Mutating a nanobody against a bacterial four-helix bundle protein

The starting design is a nanobody that lies across the helices of its target, a bacterial four-helix bundle protein, using its three CDR loops and part of its framework.

Target sequence: MQNDKLKFKNEFKKRLYNFTLKLIKFIDKLSNDNVSRRMGDQLLRSGTSILGNYVEGQSSSSRKDFINFFNHSLKSTNESKLWIAILRDSKRAKDIDVGWFLKELDEILNIFASSILTLKGKKYFFIFYMSF

Starting nanobody sequence: QVQLVESGGGLVQPGGSLRLSCAASGRTFSSSEEYFMAWFRQAPGQGLEAVATINLNGGSTYYADSVKGRFTISRDNSKNTLYLQMNSLRAEDTAVYYCAALIIGDDIDIYWGQGTLVTVSS

Modelled complex:
């Protein structure tokens, strides 16, 4: 009944936690030049915000606030993709190191996008059918 | 405003195939925006189910377990059109199929189509 949803929530939280730990190690491996450190700081903020907003959403007391935290996680995921792509294209990170992060972020982005669409679509379609 | 119009639904026998199309029209998307397109479905008496999602920038896709290996989501690079190729159709695939778009810009914008009915029956 709700056991499958609870299991998914726990497994997804673990996935975001693991992603966050791997991201920290990736940032630690960036060179010490000023540009790499400043971009790494931006990536650390955006990447940790994915998990942070997910956790805040799980404790929210309203559907509107829940969706809003997911929106923030979605935007942070998209921003993290940007910083990682720029680090790759500016030759500050190796392609082999970047591939896993971009693939993982794409999957995380799909999960948040699908979840937001489901939550907002359910409200929209209910109102539409009640009108007929 | 963005309009999404689905087509290609109909009656088909089990084991058959259908190709759904979703034409997007309206506002021009800026190069700084990221967007997703998706197919959802709602079977009689059931909730809304995500079927397949595609991320425009990388072509990354997601499929529900119930359709993996049978359905393929794709987009025409030269058109504002999303497709769902549905093969090996089963009775449980009977539903109204909806096209959706999620656009990440300054705000998150969401658009839905009106749906197209797919009936899989002998």
């Amino acid at each position: 009944m709700q056991n499958d949803k609870l299991k998914f929530k726990n497994e997804f939280k673990k996935r975001l936690y693991n992603f966050t730990l791997k991201l920290i190690k990736f940032i630690d491996k960036l060179s010490n030049d000023n540009v790499s450190r400043r971009m790494g700081d931006q990536l650390l903020r955006s990447g940790t915000s994915i998990l942070g907003n997910y956790v805040e959403g799980q404790s929210s007391s309203s559907r509107k606030d829940f969706i809003n935290f997911f929106n923030h996680s979605l935007k942070s995921t998209n921003e993290s993709k940007l910083w990682i792509a720029i680090l790759r294209d500016s030759k500050r990170a190796k392609d082999i190191d970047v591939g896993w992060f971009l693939k993982e972020l794409d999957e995380i982005l799909n999960i948040f996008a699908s979840s937001i669409l489901t939550l907002k679509g359910k409200k929209y379609f209910f109102i539409f059918y009640m009108s007929f | 405003q963005v309009q999404l119009v689905e087509s290609g639904g109909g009656l088909v026998q089990p084991g058959g195939s259908l190709r759904l199309s979703c034409a997007a029209s309206g506002r021009t998307f800026s190069s700084s925006e990221e967007y997703f397109m998706a197919w959802f479905r709602q079977a009689p008496g059931q909730g809304l189910e995500a079927v397949a999602t595609i991320n425009l920038n990388g072509g990354s896709t997601y499929y529900a377990d119930s359709v993996k290996g049978r359905f393929t989501i794709s987009r025409d690079n030269s058109k504002n059109t999303l497709y769902l190729q549905m093969n090996s159709l089963r009775a449980e695939d009977t539903a109204v199929y909806y096209c959706a778009a999620l656009i990440i810009g300054d705000d998150i914008d969401i658009y839905w189509g009106q749906g197209t009915l797919v009936t899989v029956s002998s």

All structures and outcomes here are computed predictions, not laboratory measurements. Numbering runs sequentially along each chain rather than by an antibody scheme, and residues belong to the nanobody unless marked as the target's.

F36 in CDR1, F40 in the framework and A100, L102 and I110 in CDR3 cover a largely nonpolar strip around target A113 and L117. CDR2 meets the polar target residues D106, N110 and S114. On a neighboring helix, I104 and I108 rest against target L74, while E34 forms a salt bridge with target K81.

What does E34→L/I108→L/I110→V do to the starting design? It is predicted to strengthen binding, and the mutant becomes the best design so far. L34 gives up the salt bridge but stays against target N78. L108 keeps target N71 and trades target L74 and K75 for I116, while V110 still reaches target L117 and K120. Elsewhere, N55 loses its hydrogen bond to target D106. The salt bridge appears dispensable, though the gain cannot be assigned to any one mutation.

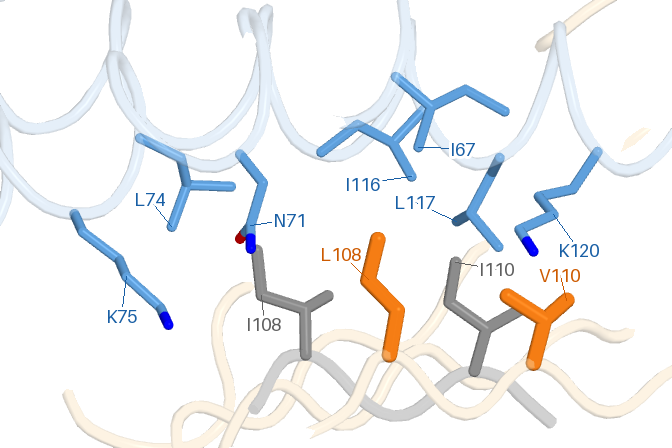
I108→L/I110→V near target N71, I116, L117 and K120, with old side chains in gray, new ones in orange and target residues in blue. Only one of the repeated predictions is pictured each time, with dashes for its possible hydrogen bonds; only those that persist from model to model count as bonds in the text.

How does adding S31→P/I104→V turn out? This mutant is predicted to bind better, and both mutations are carried forward. Position 31 in CDR1 has no lasting contact with the target before or after, and the smaller V104 sits against target L74 as isoleucine did. Proline may stiffen the loop, but the contacts do not explain the gain.

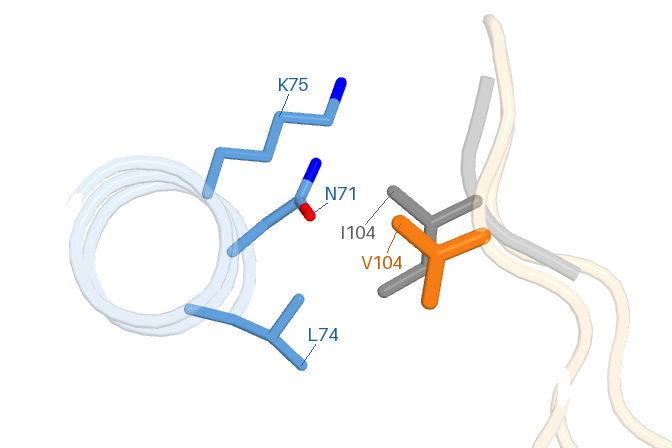
I104→V beside target N71, L74 and K75.

What about T61→Y/L102→M? The pair is predicted to weaken binding and is dropped. Position 61 in CDR2 only grazes target N110 either way. M102 meets the same target residues as leucine, A113, I116 and L117, while L108 loses target N71 and V104 picks up target K75. Flexible methionine may fit this strip less snugly, although these small shifts give no clear cause.

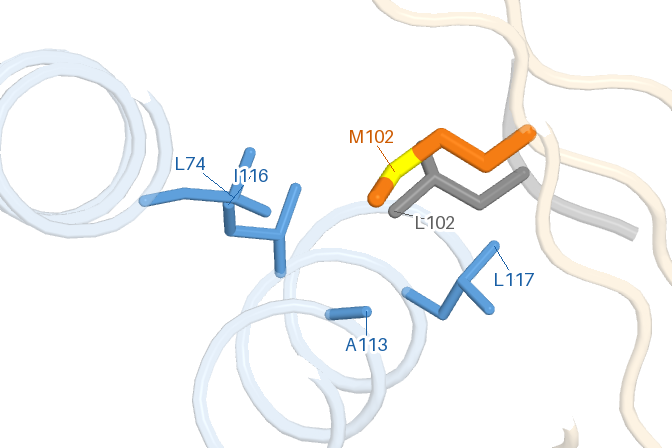
L102→M among target L74, A113, I116 and L117.

What happens with A100→I/V104→F in CDR3? It is predicted to destabilize the complex greatly. In the best design so far, A100 lies against target L117 and V104 against target L74. Both replacements stay nonpolar but add bulk, so crowding is plausible. The mutant cannot be placed reliably on the target, however, and its contacts are unknown.

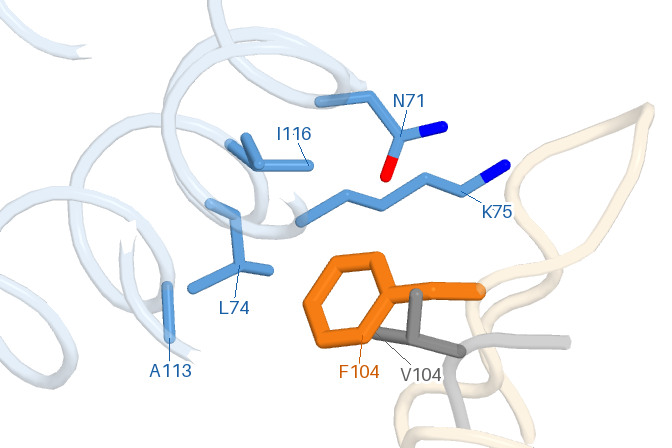
V104→F with target N71, L74, K75, A113 and I116.

How does the CDR1 mutant L34→N/Y35→F fare? It is expected to be a much weaker binder. Polar N34 hardly reaches target N78, where leucine was seated, and neither ring at position 35 engages the target steadily. CDR3 gains contacts, including a salt bridge from the nanobody's D106 to target K75, but T53, N55 and S60 all lose interactions with target N110. That loosening of CDR2 may outweigh the gains.

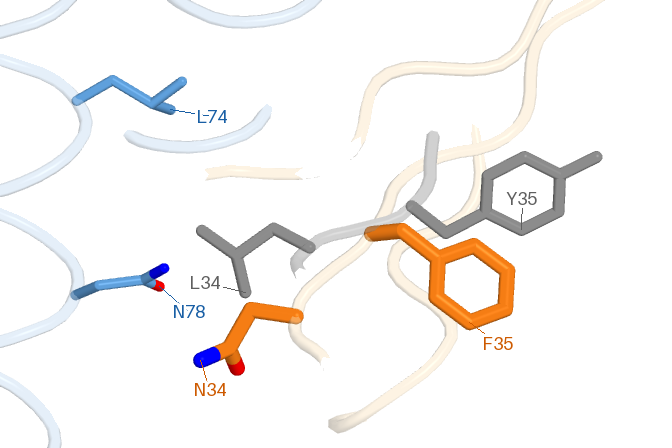
L34→N/Y35→F near target L74 and N78.

What comes of T53→E/T61→N in CDR2? The pair is predicted to be very harmful, and no dependable binding pose emerges. Beforehand, T53 rests on target N110 and T61 just brushes it. A longer, charged glutamate could be hard to bury at position 53, but its effect cannot be separated from that of N61.

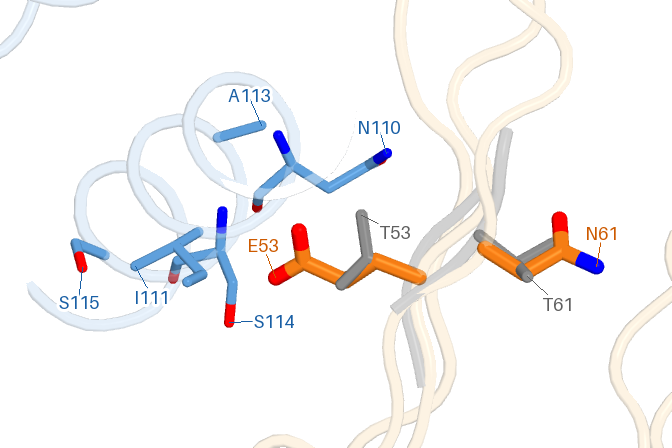
T53→E/T61→N laid onto the earlier design's pose, near target N110, I111, A113 and S114.

And F36→R/N55→T? This mutant is predicted to bind far worse, with its position on the target uncertain. It removes the F36 ring from target L74, L109 and A113, and replaces N55, which has a backbone hydrogen bond with target N110. Charged arginine seems a poor match for that nonpolar patch, though branched threonine might also disturb CDR2.

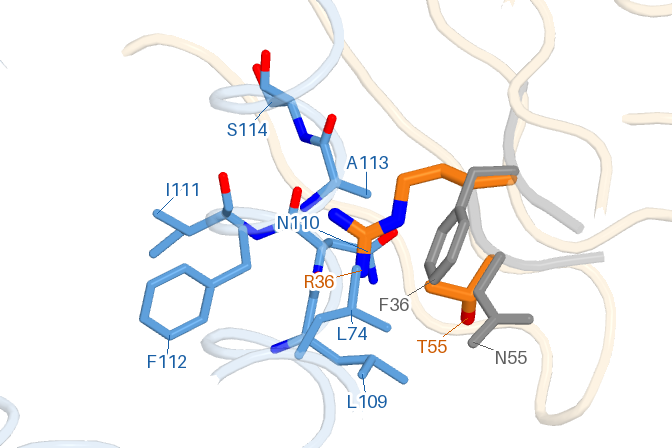
F36→R/N55→T superimposed on the earlier design's pose, near target L74, L109, N110 and A113.

What is the effect of L102→F/L108→F? It is predicted to weaken binding sharply. L102 normally fits against target A113, I116 and L117, and L108 against target N71. Rigid aromatic rings may be too large for one or both sites, but there is no trustworthy model of the bound mutant to confirm this.

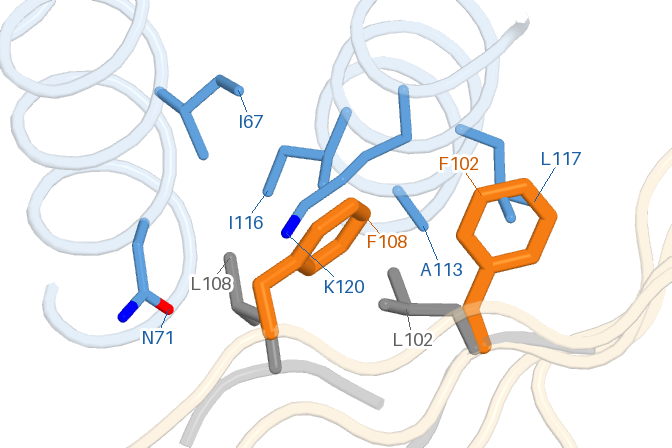
L102→F/L108→F laid onto the earlier design's pose, with target I67, N71, A113, I116 and L117.

Where does S60→H/V110→A lead? It is predicted to leave binding about the same and is not adopted. In CDR2, H60 adds a hydrogen bond to target D106 and keeps the backbone bond with target N110. Serine's other hydrogen bond to that residue is lost, as is the one from N55. In CDR3, the shortened A110 retains target K120 but no longer reaches target L117. The gains and losses may roughly cancel.

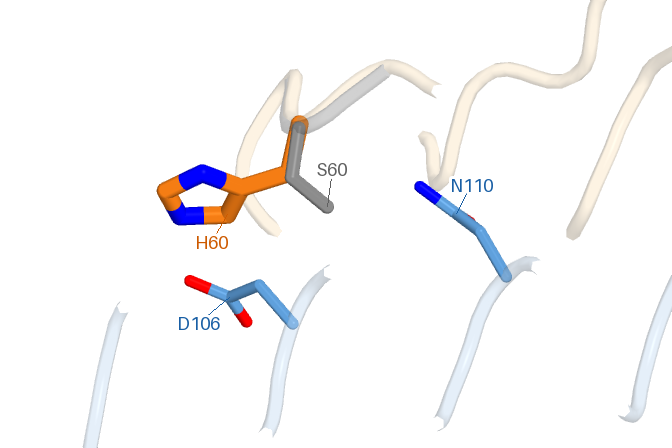
S60→H beside target D106 and N110.

How does A101→W/V104→I compare? It is predicted to be harmless but no real help, so the best design so far stands. A101 in CDR3 only skims target L117, and tryptophan finds no steady contact, suggesting that its bulk points away from the interface. Isoleucine at 104 touches target L74 just as valine does.

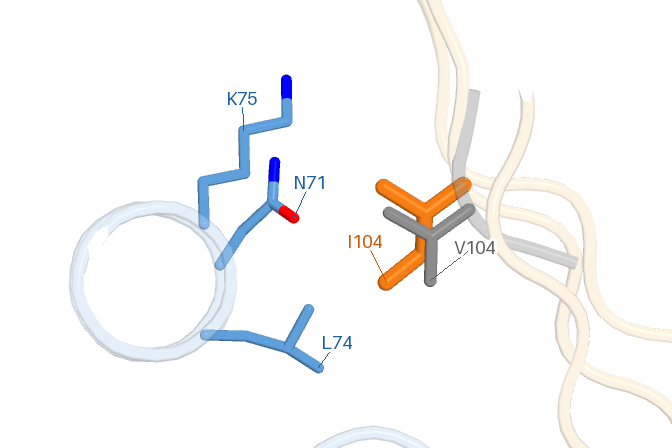
V104→I next to target N71, L74 and K75.

What follows from L34→Q/S60→Q/A100→I? The combination is predicted to destabilize the complex severely. It alters every loop at once, at L34 on target N78, S60 on target D106 and N110, and A100 on target L117. With no reliable pose for the mutant, the loss cannot be traced to a particular site.

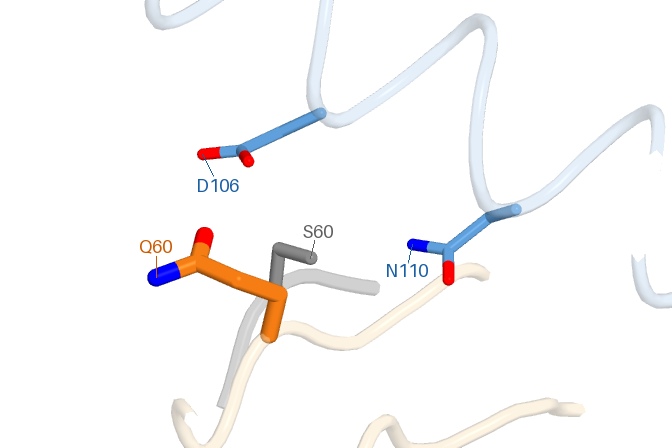
S60→Q with target D106 and N110.

What does F29→V/G58→Y do? It is predicted to stabilize the complex, and this mutant becomes the best design so far. Position 29 in CDR1 makes no steady contact in either form. Glycine 58 in CDR2 makes none either, but tyrosine lies against target N78, K81 and L109 and hydrogen bonds to that asparagine. A ring with a polar tip suits this mixed surface and is a plausible source of the gain, though it is not tested apart from V29.

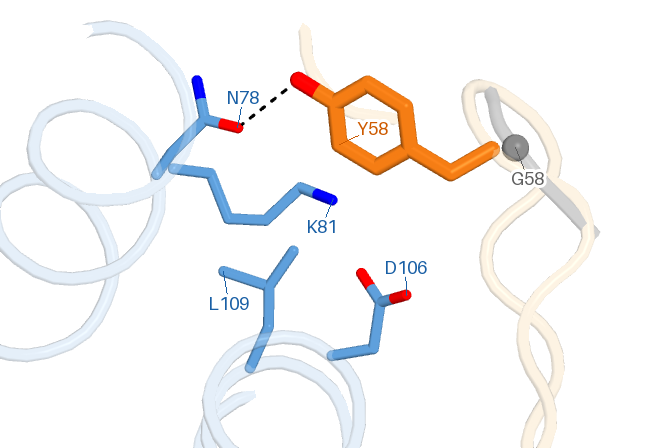
G58→Y among target N78, K81, D106 and L109.

How does Y58→L/S60→D perform? It is expected to be a far weaker binder, and its placement is unresolved. Leucine lacks the ring and hydroxyl that Y58 brings to target N78, K81 and L109. Aspartate puts a negative charge where S60 touches the acidic target D106, so repulsion may add to the cost.

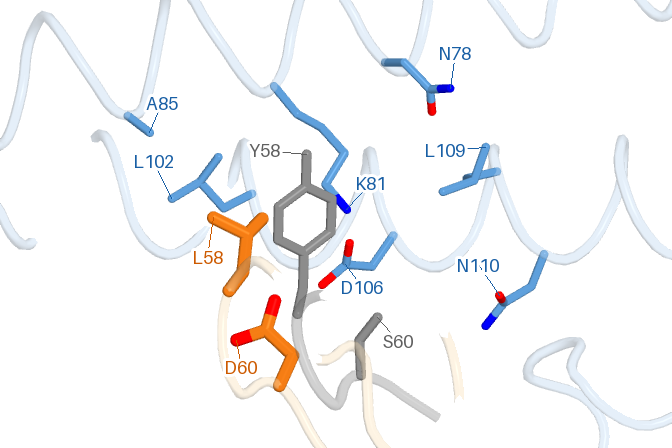
Y58→L/S60→D near target N78, K81, D106, L109 and N110.

What about two valines, L34→V/A100→V? The mutant is predicted to bind much worse. The shorter V34 nearly loses touch with target N78, V100 still meets target L117, and N55 loses its backbone hydrogen bond with target N110. Reduced reach at 34 or extra bulk at 100 may shift how the nanobody sits.

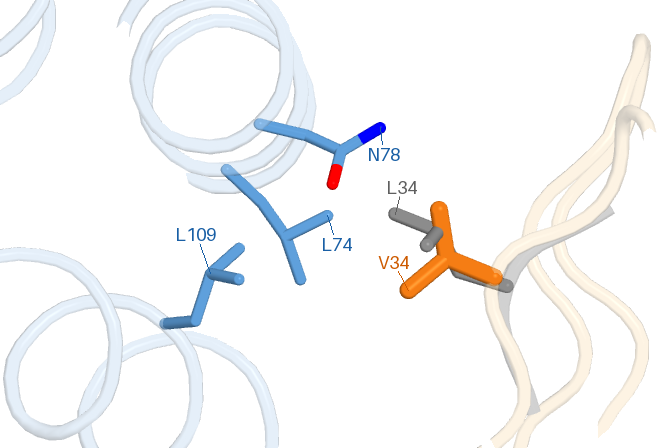
L34→V beside target L74, N78 and L109.

What happens with S60→R/L102→V? It is predicted to be highly harmful and yields no convincing pose. Arginine is much longer than the serine that fits by target D106 and N110, and valine has less reach than leucine toward target A113, I116 and L117. Either could be responsible, and any attraction between arginine and target D106 appears insufficient to compensate.

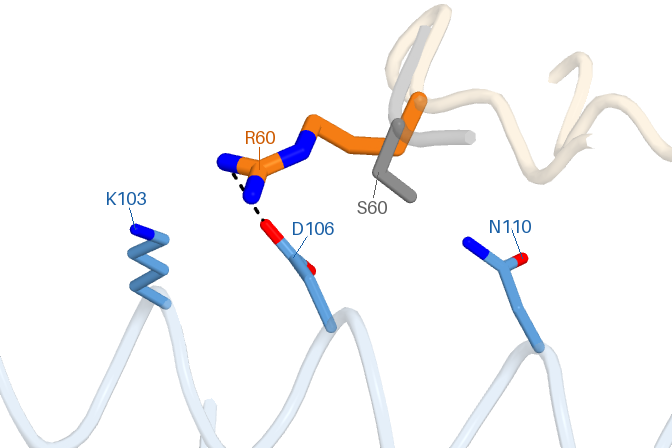
S60→R near target K103, D106 and N110.

How does Y58→Q/L108→H turn out? It is predicted to weaken binding. Q58 loses tyrosine's hydrogen bond and packing, and merely brushes target K81 and D106. H108 moves from target N71 to target I67, while the nanobody's D106 gains a backbone hydrogen bond with target K75. Polarity alone seems a poor substitute for the tyrosine ring, though histidine may share the cost.

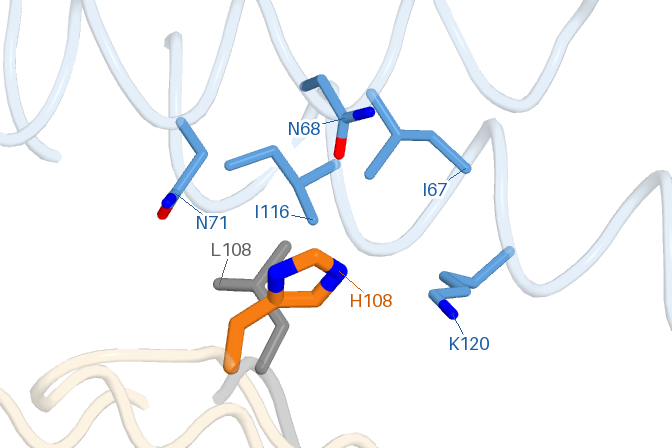
L108→H with target I67, N68, N71, I116 and K120.

What is the result of Y62→D/A100→I? This mutant is expected to be a weaker binder. Y62 in CDR2 spans target E107, N110 and I111, whereas aspartate keeps only target N110 and brings a like charge near target E107. T53 and N55 also lose their hold on target N110. I100 still rests on target L117, so isoleucine can fit here, although every mutant that enlarges A100 is predicted to bind worse.

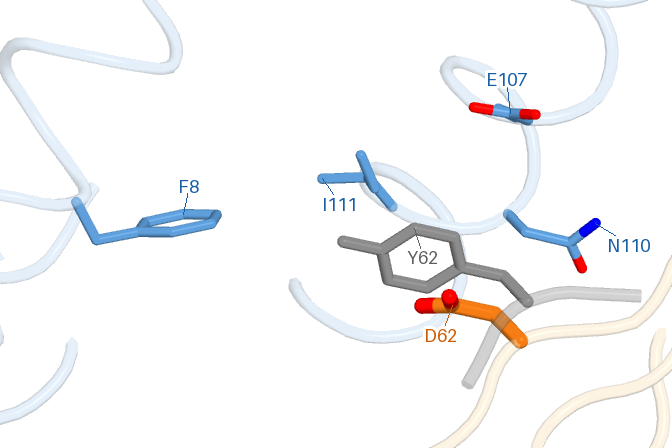
Y62→D among target F8, E107, N110 and I111.

What does L34→E/Y58→G/L108→I, which restores three starting residues, do? It is predicted to weaken binding greatly. E34 hydrogen bonds to target N78 without recovering its salt bridge, and I108 touches target K120 as well as N71. Glycine gives up everything Y58 contributed, which probably outweighs those additions, though the other reversions may also matter.

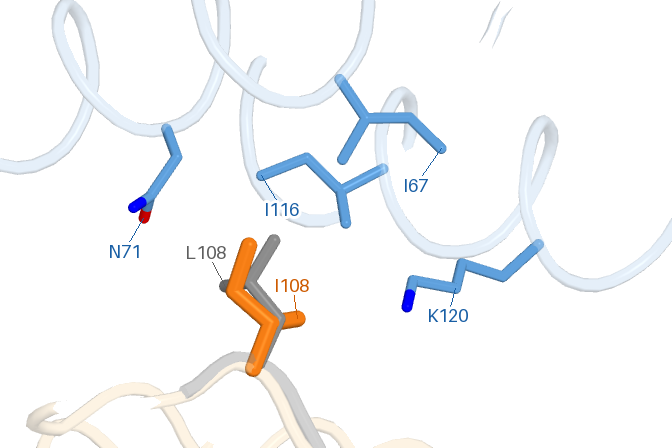
L108→I beside target I67, N71, I116 and K120.

The best design overall is F29→V/S31→P/E34→L/G58→Y/I104→V/I108→L/I110→V. It is predicted to bind far better than the starting design, and its interface is modelled with confidence.

Final nanobody sequence: QVQLVESGGGLVQPGGSLRLSCAASGRTVSPSELYFMAWFRQAPGQGLEAVATINLNYGSTYYADSVKGRFTISRDNSKNTLYLQMNSLRAEDTAVYYCAALIVGDDLDVYWGQGTLVTVSS

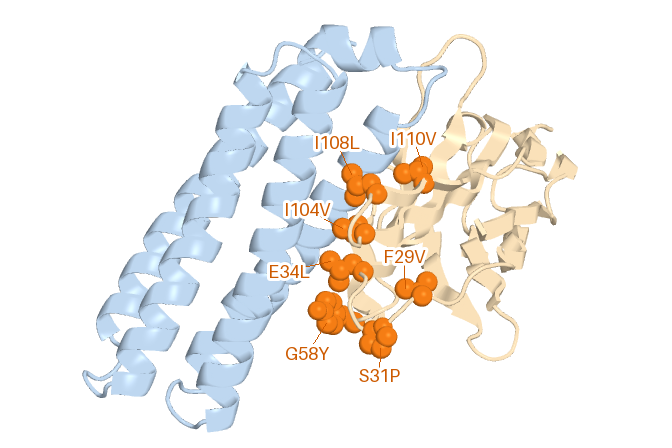
The whole final complex, with the target in pale blue, the nanobody in pale orange and side chains that differ from the start as orange spheres.

Against this target, the predictions favor a closely fitted nonpolar center. F36 covers target L74, L109 and A113, while F40, a small A100, L102 and V110 gather around target L117. Along the neighboring helix they favor moderate aliphatic side chains: leucine at 34 on target N78, valine or isoleucine at 104 on target L74, and leucine at 108 on target N71. In CDR2 they favor tyrosine at 58 reaching target N78, K81 and L109, with T53, N55, S60 and Y62 providing uncharged packing and hydrogen bonds around target N110. Histidine also appears tolerable at 60.

Because the mutations come in groups, advice on single positions remains an inference. With that caution, the predictions favor avoiding new charges at 36, 53, 60 and 62, extra bulk at 100, phenylalanine at 102, 104 and 108, shorter or polar side chains at 34, and any of the tested replacements for Y58 or L102.